Engineer: How does an antibody grip a surface where exposed aromatic rings lie among acidic and basic side chains, next to a loop of small residues? That is the problem on the RanBD1 domain of bovine Ran-specific GTPase-activating protein.

The target sequence is QFEPIVSLPEQEIKTLEEDEEELFKMRAKLFRFASENDLPEWKERGTGDVKLLKHKEKGTIRLLMRRDKTLKICANHYITPMMELKPNAGSDRAWVWNTHADFADECPKQELLAIRFLNAENAQKFKTKFEECRKEIEE

The starting Fv is VH: QVQLQESGPGLVKPSQTLSLTCSFSGFSLSTYGVAAGWIRQPSGKGLEWLAHIFWDDDKLYNPSLKSRLTISKDTSKNQVSLKITSVTAADTAVYFCARTRGYSGIMLSWGQGTLVTVSS VL: DIQMTQSTSSLSASVGDRVTITCRASQSIYNWLNWYQQKPGKAVKLLIYWASRLQSGVPSRFSGSGSGTDYTLTISSLQQEDFATYFCQQASIDAYTFGQGTKLEIK

Modelled complex:
């Protein structure tokens, strides 16, 4: 007996986003750096909307991304003051950053992530908002 | 044994559309993690990357040429195709296809190339 | 746009020589750099990937090194079959860029 990953019974599935304010949303493709088997490569992790979410009570801000169609989480971690977005080899539409504790798979994992946007304008909007969030957390 | 074979028109007149096809043998384009693309080399000059297509139908294009390029694949024929619109003499080059692993950008295998000349 | 510069377009050497070919990126590329060999009438051949990793089947006299913006390909003892043109290539999740090439000629 197999049921859909979503919904059993008729009750609404809680995403925990109900307690958060959406500061940013934009379509992107996410990659994670993998060096398994002695072959460094960017592996595709998901395509969908990346969001920056501020908790209404706690004031913490996290990055959350879900894959199209399945809605499975492919990135989930807090924004920290030490995070820095770096260009991906001079691309004007992609950013790279480290996280020490990503909870996409429920257990925290250290990841090197890259995100690619439709164009440079969208990538710049993401960077601007990400930096605003990082500064806010520093305070 | 992996082999890539480019096929092209040889001669194309200015303003027309250049169409190229790369046929693969010894390897399937339907395989997860497979990518392929096109690189060109004008006579006596260096290599210029044009476009890549991935197993998940994601596509990358050289930004300076993007408006003129279309890459596609036909997995049933094990082929990748490139179209270049509005060609000029500057598009005269040897055109290579290449196979890459995933999003690594490592071009593991190259075809021998096909010469395309743009001339009246 | 990232630029990849091979400052030496042509280099003369003799069999047995140690040869170094350089490649400079216009910004840090974090070891996302590959080296290729091109000979007339033959398919282009991958030599080195990820700045320093030797591709299977490539002789051990070839090696790569570097970091940041500066990368090198070294041939420790040049062989007759090594006379060719060598290209560096940067890769990202968005684009690929080749250097202009360095032609290695017999002295």
């Amino acid at each position: 007996q197999f049921e859909p990953i979503v919904s059993l019974p008729e009750q609404e599935i809680k995403t925990l986003e109900e307690d958060e304010e959406e500061l940013f949303k934009m379509r992107a493709k996410l990659f994670r750096f993998a060096s398994e088997n002695d072959l460094p490569e960017w592996k595709e992790r998901g395509t969908g909307d990346v969001k920056l979410l501020k908790h209404k009570e706690k004031g913490t801000i996290r990055l959350l991304m879900r894959r199209d169609k399945t809605l499975k989480i492919c990135a989930n971690h807090y924004i920290t003051p030490m995070m820095e977005l770096k260009p991906n080899a001079g691309s004007d539409r992609a950013w790279v950053w480290n996280t020490h504790a990503d909870f996409a798979d429920e257990c925290p994992k250290q990841e090197l992530l890259a995100i690619r946007f439709l164009n440079a304008e969208n990538a710049q909007k993401f960077k601007t908002k990400f930096e605003e969030c990082r500064k806010e957390i520093e305070e | 044994q992996v082999q890539l074979q480019e096929s092209g028109p040889g001669l194309v007149k200015p303003s027309q559309t250049l169409s190229l096809t790369c046929s693969f043998s010894g390897f399937s384009l339907s395989t997860y993690g497979v990518a392929a693309g096109w690189i060109r080399q004008p006579s006596g000059k260096g290599l210029e990357w044009l476009a890549h297509i991935f197993w998940d139908d994601d596509k990358l294009y050289n930004p300076s040429l993007k408006s003129r390029l279309t890459i596609s694949k036909d997995t049933s024929k094990n082929q990748v195709s490139l179209k270049i619109t509005s060609v000029t003499a500057a598009d005269t080059a040897v055109y290579f296809c290449a196979r890459t692993r995933g999003y690594s950008g490592i071009m593991l295998s190259w075809g021998q190339g096909t010469l395309v000349t743009v001339s009246s | 746009d990232i630029q990849m510069t091979q400052s030496t377009s042509s280099l003369s050497a003799s069999v047995g020589d140690r040869v170094t070919i350089t490649c400079r990126a216009s910004q840090s590329i974090y070891n996302w750099l590959n080296w290729y060999q091109q000979k007339p009438g033959k398919a282009v051949k991958l030599l080195i990937y990820w700045a320093s990793r030797l591709q299977s089947g490539v002789p051990s006299r070839f090696s790569g090194s570097g970091s940041g913006t500066d990368y090198t390909l070294t041939i420790s003892s040049l062989q007759q079959e090594d006379f060719a043109t060598y290209f560096c290539q940067q890769a990202s999740i968005d684009a690929y860029t080749f250097g202009q090439g360095t032609k290695l000629e017999i002295k």

Analyst: Every structure and binding outcome here comes from computer prediction, not measurement. Numbering runs sequentially along each chain. Antibody residues carry VH or VL, and all others belong to the target. Each candidate builds on the best design so far, and its mutations are dropped unless I say otherwise.

Engineer: What happens with VH R101E, VL I29F and VL W32N?

Analyst: Predicted affinity falls. In CDR-L1, VL Trp32 lies against target Phe33, Pro40, Glu41 and Trp42, whereas asparagine only grazes Phe33. VH Glu101 still meets Leu39, and VL position 29 makes no steady contact either way. The pose shifts, and VH Asp56 loses its salt bridge to Lys29. Removing the broad indole is a plausible cause, though it isn't isolated.

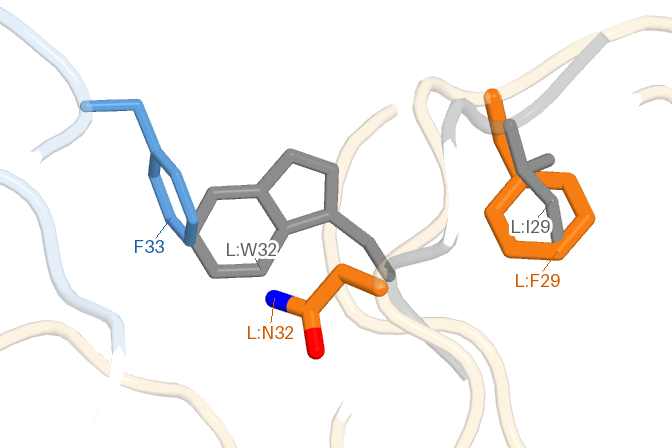
VL W32N and I29F are overlaid near target Phe33, with old side chains gray, new ones orange and target residues blue. The close-ups each come from a single predicted structure, whose polar contacts are dashed; some don't hold up in repeat predictions, and the text doesn't count them.

Engineer: And VH D58W with VL S28V, W32I and W50I?

Analyst: That candidate is predicted to bind far more weakly, with no reliable placement. It removes both VL tryptophans covering target Phe33 and Pro40, plus the VH Asp58 carboxylate that pairs with Arg116. VL Ser28 only brushes Ala89 to begin with. Isoleucine may be a poor substitute for a flat ring.

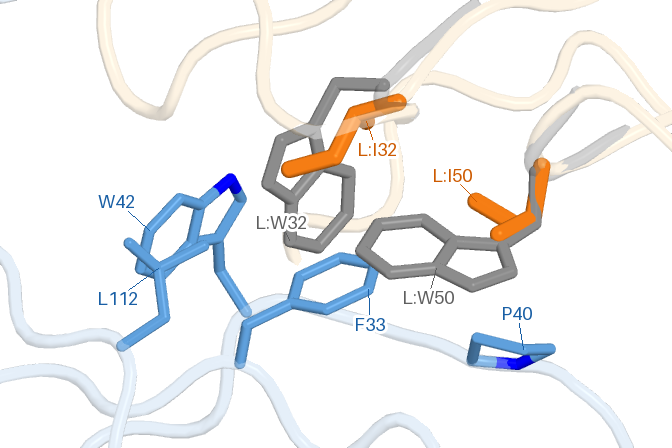
VL W32I and W50I are overlaid near target Phe33, Pro40 and Trp42.

Engineer: How about VH Y103V with VL Q27Y, W50Y and S92T?

Analyst: It scores far below the start. In CDR-H3, VH Tyr103 spans target Lys29, Phe31, Trp42 and Glu44; valine reaches only the aromatics. VL Tyr27 trades a hydrogen bond to the Gly90 backbone for packing, VL Tyr50 keeps the tryptophan's partners, and VL Thr92 touches Ala89 as well as Asn88. The lost reach and hydrogen bond may both matter.

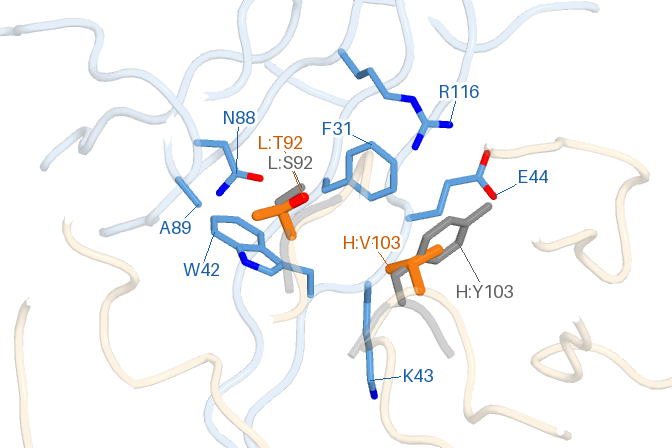
VH Y103V and VL S92T appear with target Phe31, Trp42, Glu44 and Asn88.

Engineer: What do VH L60D and VL I93L do?

Analyst: They are expected to hurt badly, leaving the pose uncertain. In CDR-L3, VL Ile93 nestles among target Phe31, Trp42, Ala94 and Ala114, while its backbone bonds to Asn88 and Arg116. VH Leu60 skims Arg93 and Arg116. Either the altered branching or the new charge could be responsible.

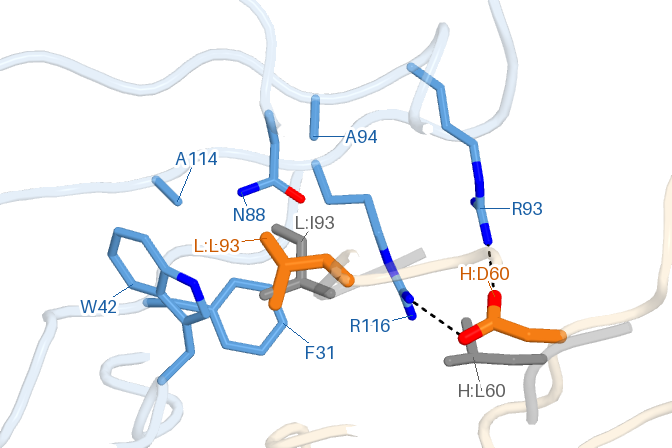
VL I93L and VH L60D appear with target Phe31, Trp42, Arg93 and Arg116.

Engineer: Suppose we take VH Y103K and VL S92H?

Analyst: Predicted affinity drops sharply, and no dependable pose emerges. Lysine replaces a ring resting on target aromatics with a positive charge that would lie near Lys29. Histidine adds bulk where serine meets Asn88. Both could disturb the fit.

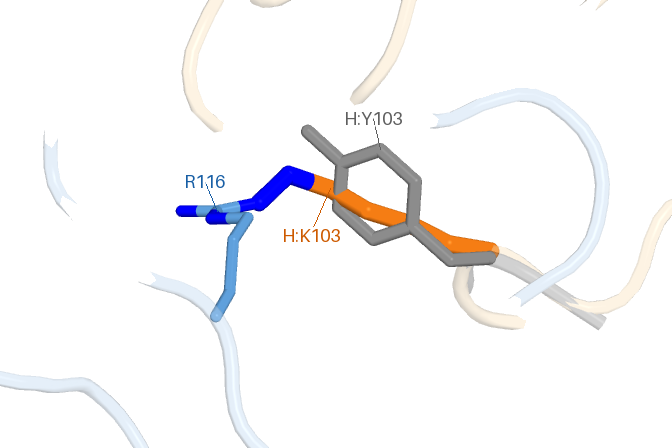
VH Y103K is overlaid near target Arg116.

Engineer: What about VH R101I, VL W32F and VL I93E?

Analyst: This scores far below the start too, without a trustworthy pose. It changes a side chain touching target Leu39, shrinks the ring over Phe33 and puts a carboxylate at the position facing Phe31 and Trp42. Burying that charge would probably be costly.

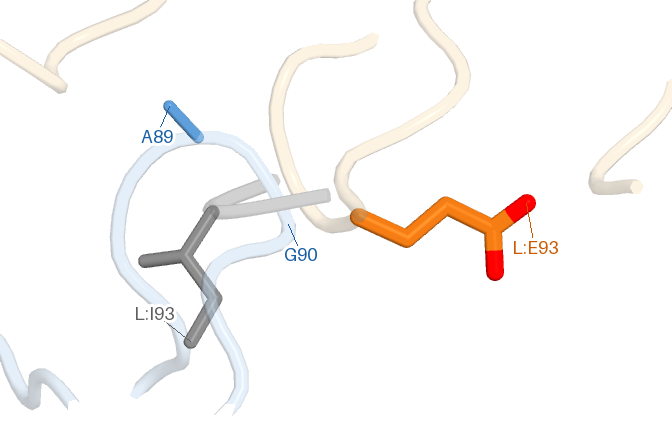
VL I93E is overlaid near target Ala89 and Gly90.

Engineer: And VH I106F with VL N31G?

Analyst: The candidate is predicted to bind much more weakly. VH Ile106 only grazes target Leu39, and neither VL Asn31 nor either replacement holds a lasting contact. Yet VH Arg101 loses Leu39 and VL Trp32 loses Phe33, suggesting an indirect effect on loop shape.

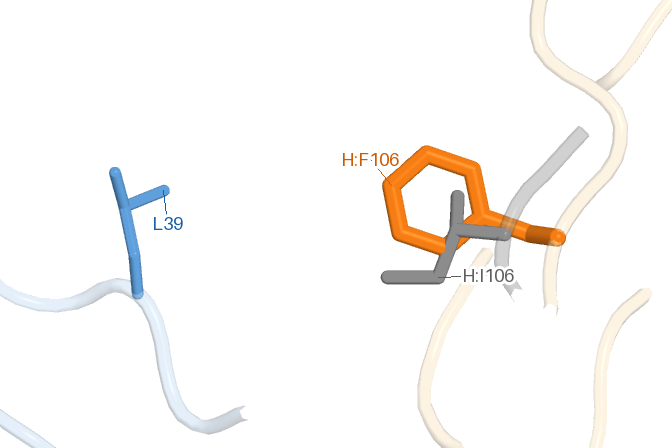
VH I106F appears beside target Leu39.

Engineer: Where do VH Y103E, VL R53N and VL I93M lead?

Analyst: Predicted affinity falls steeply, and the placement is unclear. Beforehand, VL Arg53 bonds to the target's Asp38 backbone and rests on Pro40, while VH Tyr103 and VL Ile93 share Phe31 and Trp42. Glutamate might cover those rings poorly and repel Glu44, though the shorter asparagine and flexible methionine could also contribute.

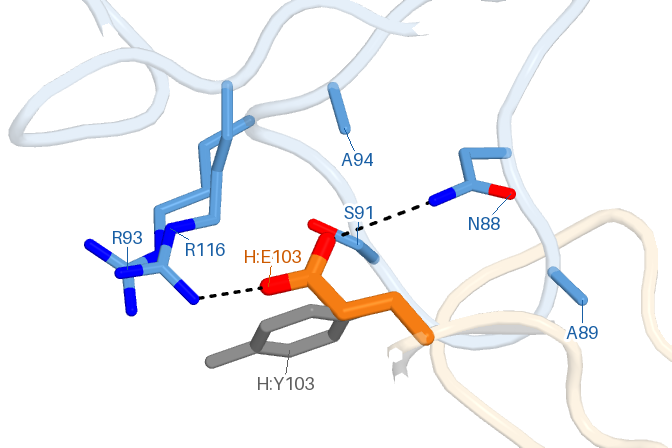
VH Y103E is overlaid near target Asn88, Arg93 and Arg116.

Engineer: How do VH Y32S, K59T, I106F and M107L fare?

Analyst: They are expected to hurt. None of these positions steadily touches the target, before or after. Target Leu39 loses VH Arg101 again, along with VL Tyr49. The recurring mutation, VH I106F, is a suspect, perhaps by reshaping CDR-H3.

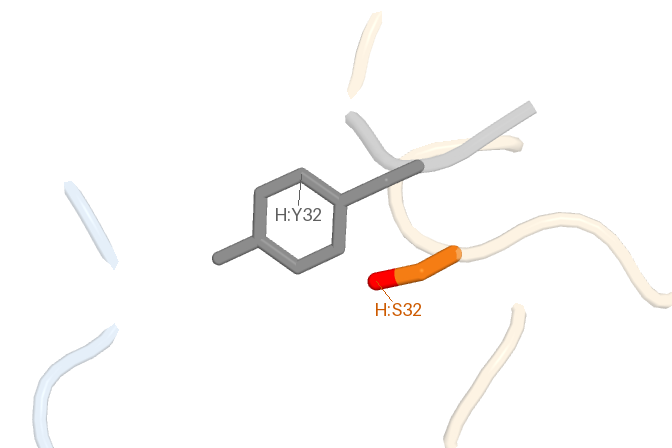
VH Y32S is shown with no target residue close enough to draw.

Engineer: What about VH D58Q with VL I29E, W50M and I93H?

Analyst: It scores far below the start, with a pose too uncertain to interpret. VH position 58 loses the charge that pairs with target Arg116, VL position 50 loses its ring over Phe33, and polar histidine replaces the isoleucine facing Phe31. Any of these could matter, as could charging VL position 29, previously off the target.

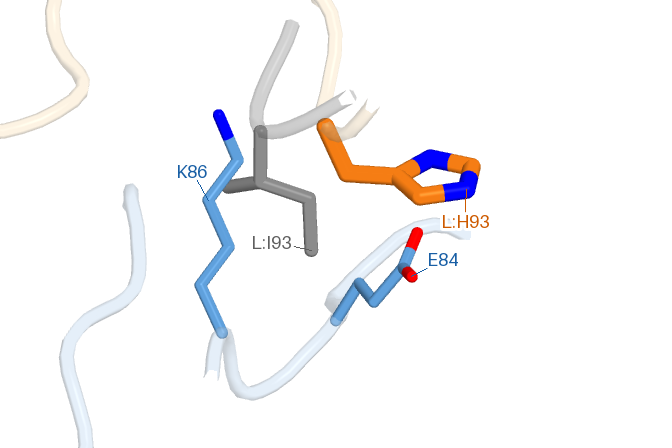
VL I93H is overlaid near target Glu84 and Lys86.

Engineer: What comes of VH D56N, VH L108F and VL A95V?

Analyst: Predicted affinity rises, making this the best design so far. In CDR-H2, VH Asp56 pairs with target Lys29 but sits near the like-charged Glu44. Asparagine gives up the salt bridge and hydrogen-bonds to Glu44. VL Val95 gains contact with Gly90, while VH position 108 stays off the target. Less repulsion and added packing may both contribute, and all three mutations carry forward.

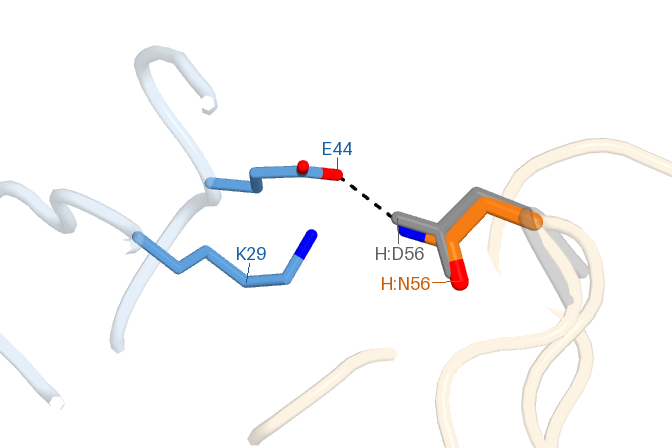
VH D56N appears with target Lys29 and Glu44.

Engineer: And VH A36V with VL I93L?

Analyst: Predicted affinity is essentially unchanged, so neither is kept. VH position 36 stays clear of the target. Leucine retains Phe31, Trp42 and both backbone hydrogen bonds, exchanging packing against Ala94 and Ala114 for Asn88. That tolerance hints that VH L60D drives the earlier loss, although the background differs.

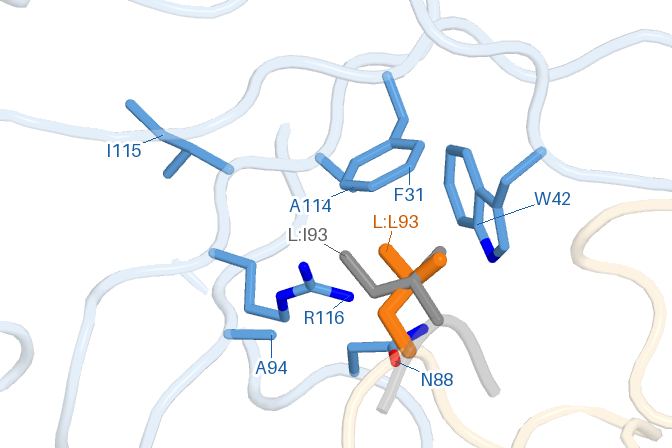
VL I93L appears with target Phe31, Trp42 and Asn88.

Engineer: What if VL I93L comes with VL Q55Y?

Analyst: That candidate is predicted to bind slightly more tightly, and both mutations stay. Leucine makes the same exchange, and VL position 55 has no lasting contact either way. Nearby, VL Tyr49 leaves target Leu39 to hydrogen-bond with Asp38; elsewhere, VH Tyr103 gains a backbone bond to Trp42. The new tyrosine may act indirectly.

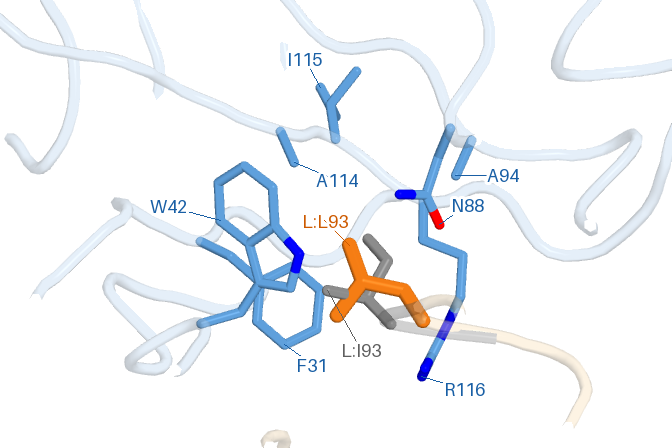
VL I93L is shown among target Phe31, Trp42, Asn88 and Arg116.

Engineer: How about VH N56D and F108D with VL A91G and L93I?

Analyst: It scores below the best design so far. VH Asp56 regains target Lys29 but forfeits the Glu44 hydrogen bond. VL Ile93 lacks the backbone bond to Asn88, and VL Gly91 no longer brushes Ala89. VH Asp108 stays off the target, but its charge might unsettle CDR-H3, which loses its Leu39 contact and backbone bond to Trp42.

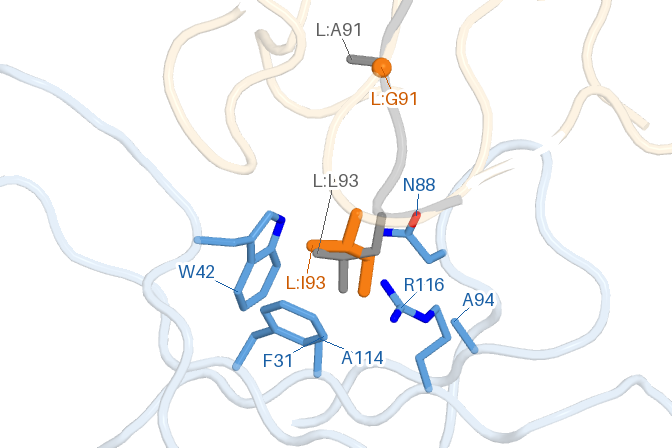
VL L93I and A91G appear with target Phe31, Trp42 and Asn88.

Engineer: And VH Y32K and A36V with VL I29V and A91G?

Analyst: Together they are expected to help slightly, and all four carry forward. VL Val29 settles against target Ala89, which isoleucine only skims, while VL Gly91 and both VH positions stay clear. VL Ser92 gains hydrogen bonds to Trp42 and Asn88, although VL Leu93 loses its own to Asn88. The smaller VL residues may let these loops reseat.

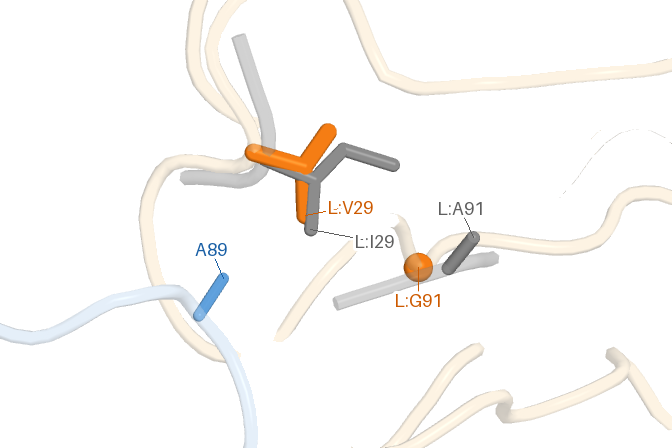
VL I29V and A91G appear beside target Ala89.

Engineer: What do VL S92M and L93M do?

Analyst: Predicted affinity falls a long way. VL Met92 lies against target Asn88 and Ala89 and bonds to Trp42 through its backbone, but lacks serine's hydroxyl. VL Met93 still reaches Phe31 and Trp42. Meanwhile, Pro40 loses VL Trp32 and VL Tyr49, so the longer side chains may pry the interface out of register.

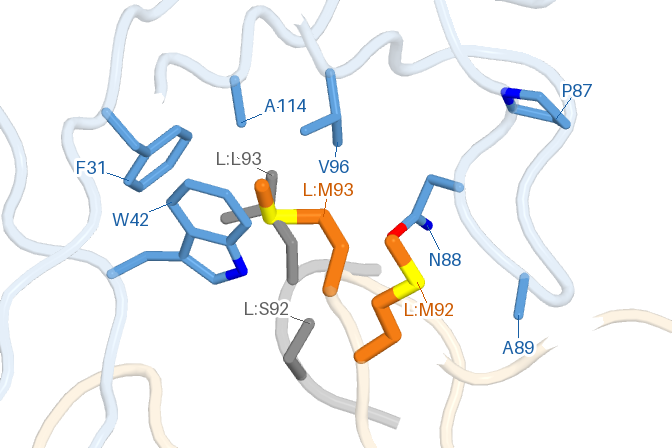
VL L93M and S92M appear with target Phe31, Trp42, Asn88 and Ala89.

Engineer: Suppose we take VH V34S with VL Y30N, L93I and V95T?

Analyst: It scores about level with the best design so far, which stays. VL Thr95 replaces packing against target Gly90 with a hydrogen bond to its backbone, and VL Ile93 keeps both aromatic partners. VL Asn30 gives up a faint touch on Lys86, and VH position 34 remains off the target. VL Ser92 loses its Asn88 bond, so gains and losses may cancel.

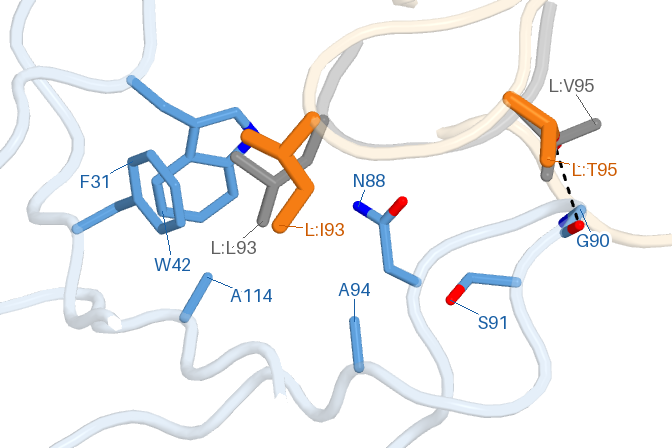
VL L93I and V95T appear with target Phe31, Trp42 and Gly90.

Engineer: What about VH D58Y and R101M with VL Q27H and S92L?

Analyst: They are expected to hurt greatly, with no reliable pose. The original residues supply the salt bridge to target Arg116, packing against Leu39, and hydrogen bonds to Gly90, Trp42 and Asn88. Replacing so many polar groups at once probably costs more than new packing can repay.

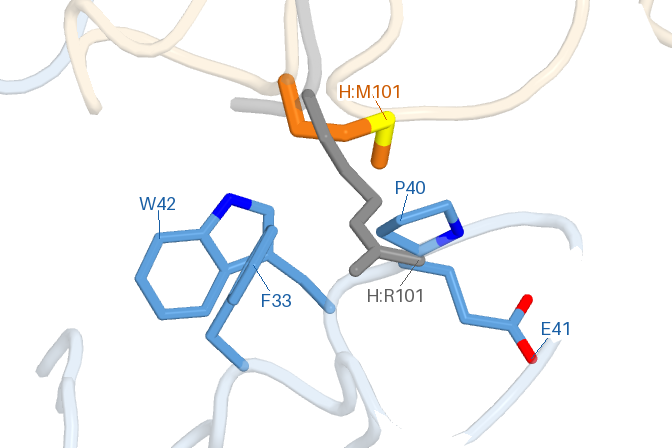
VH R101M is overlaid near target Phe33, Pro40, Glu41 and Trp42.

Engineer: And VH K59T with VL L93I?

Analyst: Predicted affinity holds about steady, and neither is kept. Threonine removes a marginal contact with target Arg93. Isoleucine preserves Phe31, Trp42 and the backbone bond to Arg116, and also touches Asn88. Leucine and isoleucine appear nearly interchangeable here.

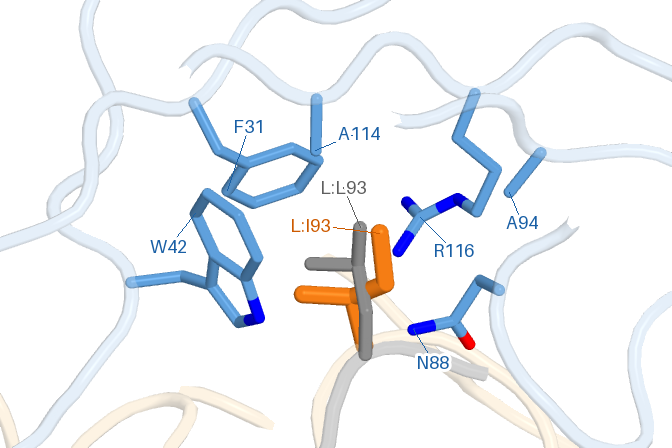
VL L93I appears with target Phe31, Trp42, Asn88 and Arg116.

Engineer: Which design comes out best overall?

Analyst: The one carrying VH Y32K, A36V, D56N and L108F with VL I29V, Q55Y, A91G, I93L and A95V. It is predicted to bind far more tightly than the start, with a confidently modelled interface.

Its sequence is VH: QVQLQESGPGLVKPSQTLSLTCSFSGFSLSTKGVAVGWIRQPSGKGLEWLAHIFWNDDKLYNPSLKSRLTISKDTSKNQVSLKITSVTAADTAVYFCARTRGYSGIMFSWGQGTLVTVSS VL: DIQMTQSTSSLSASVGDRVTITCRASQSVYNWLNWYQQKPGKAVKLLIYWASRLYSGVPSRFSGSGSGTDYTLTISSLQQEDFATYFCQQGSLDVYTFGQGTKLEIK

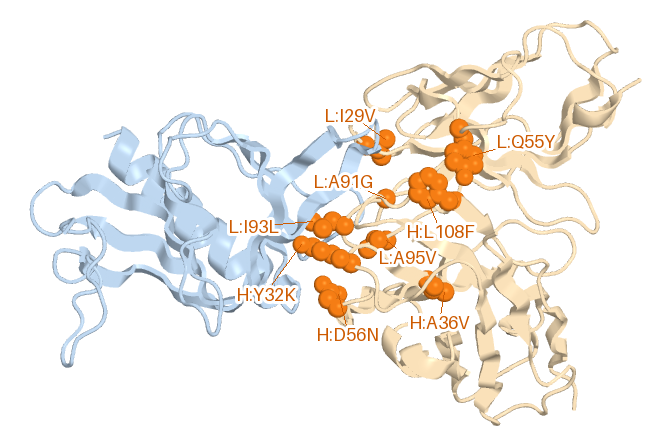
The final complex shows the target in pale blue and the binder in pale orange, with changed side chains as orange spheres.

Engineer: So what does this target want from a binder?

Analyst: The predictions favor broad rings over its exposed hydrophobic patch: VL Trp32 and VL Trp50 on Phe33 and Pro40, and VH Tyr103 on Phe31 and Trp42. Leucine or isoleucine at VL position 93 completes that cover. Along the target loop from Asn88 to Gly90, they favor compact residues, namely VL Ser92, VL Val29 and valine or threonine at VL position 95.

Around the edge, they favor matched polar groups: VH Asp58 with Arg116, VL Asp94 with Arg93, VL Arg53 and VL Tyr49 with Asp38, and neutral VH Asn56 beside Glu44. They disfavor candidates that strip away the rings, put charged or polar side chains at VL position 93, or add bulk at VL position 92 or VH position 106. Because the mutations come in groups, each of these preferences remains an inference.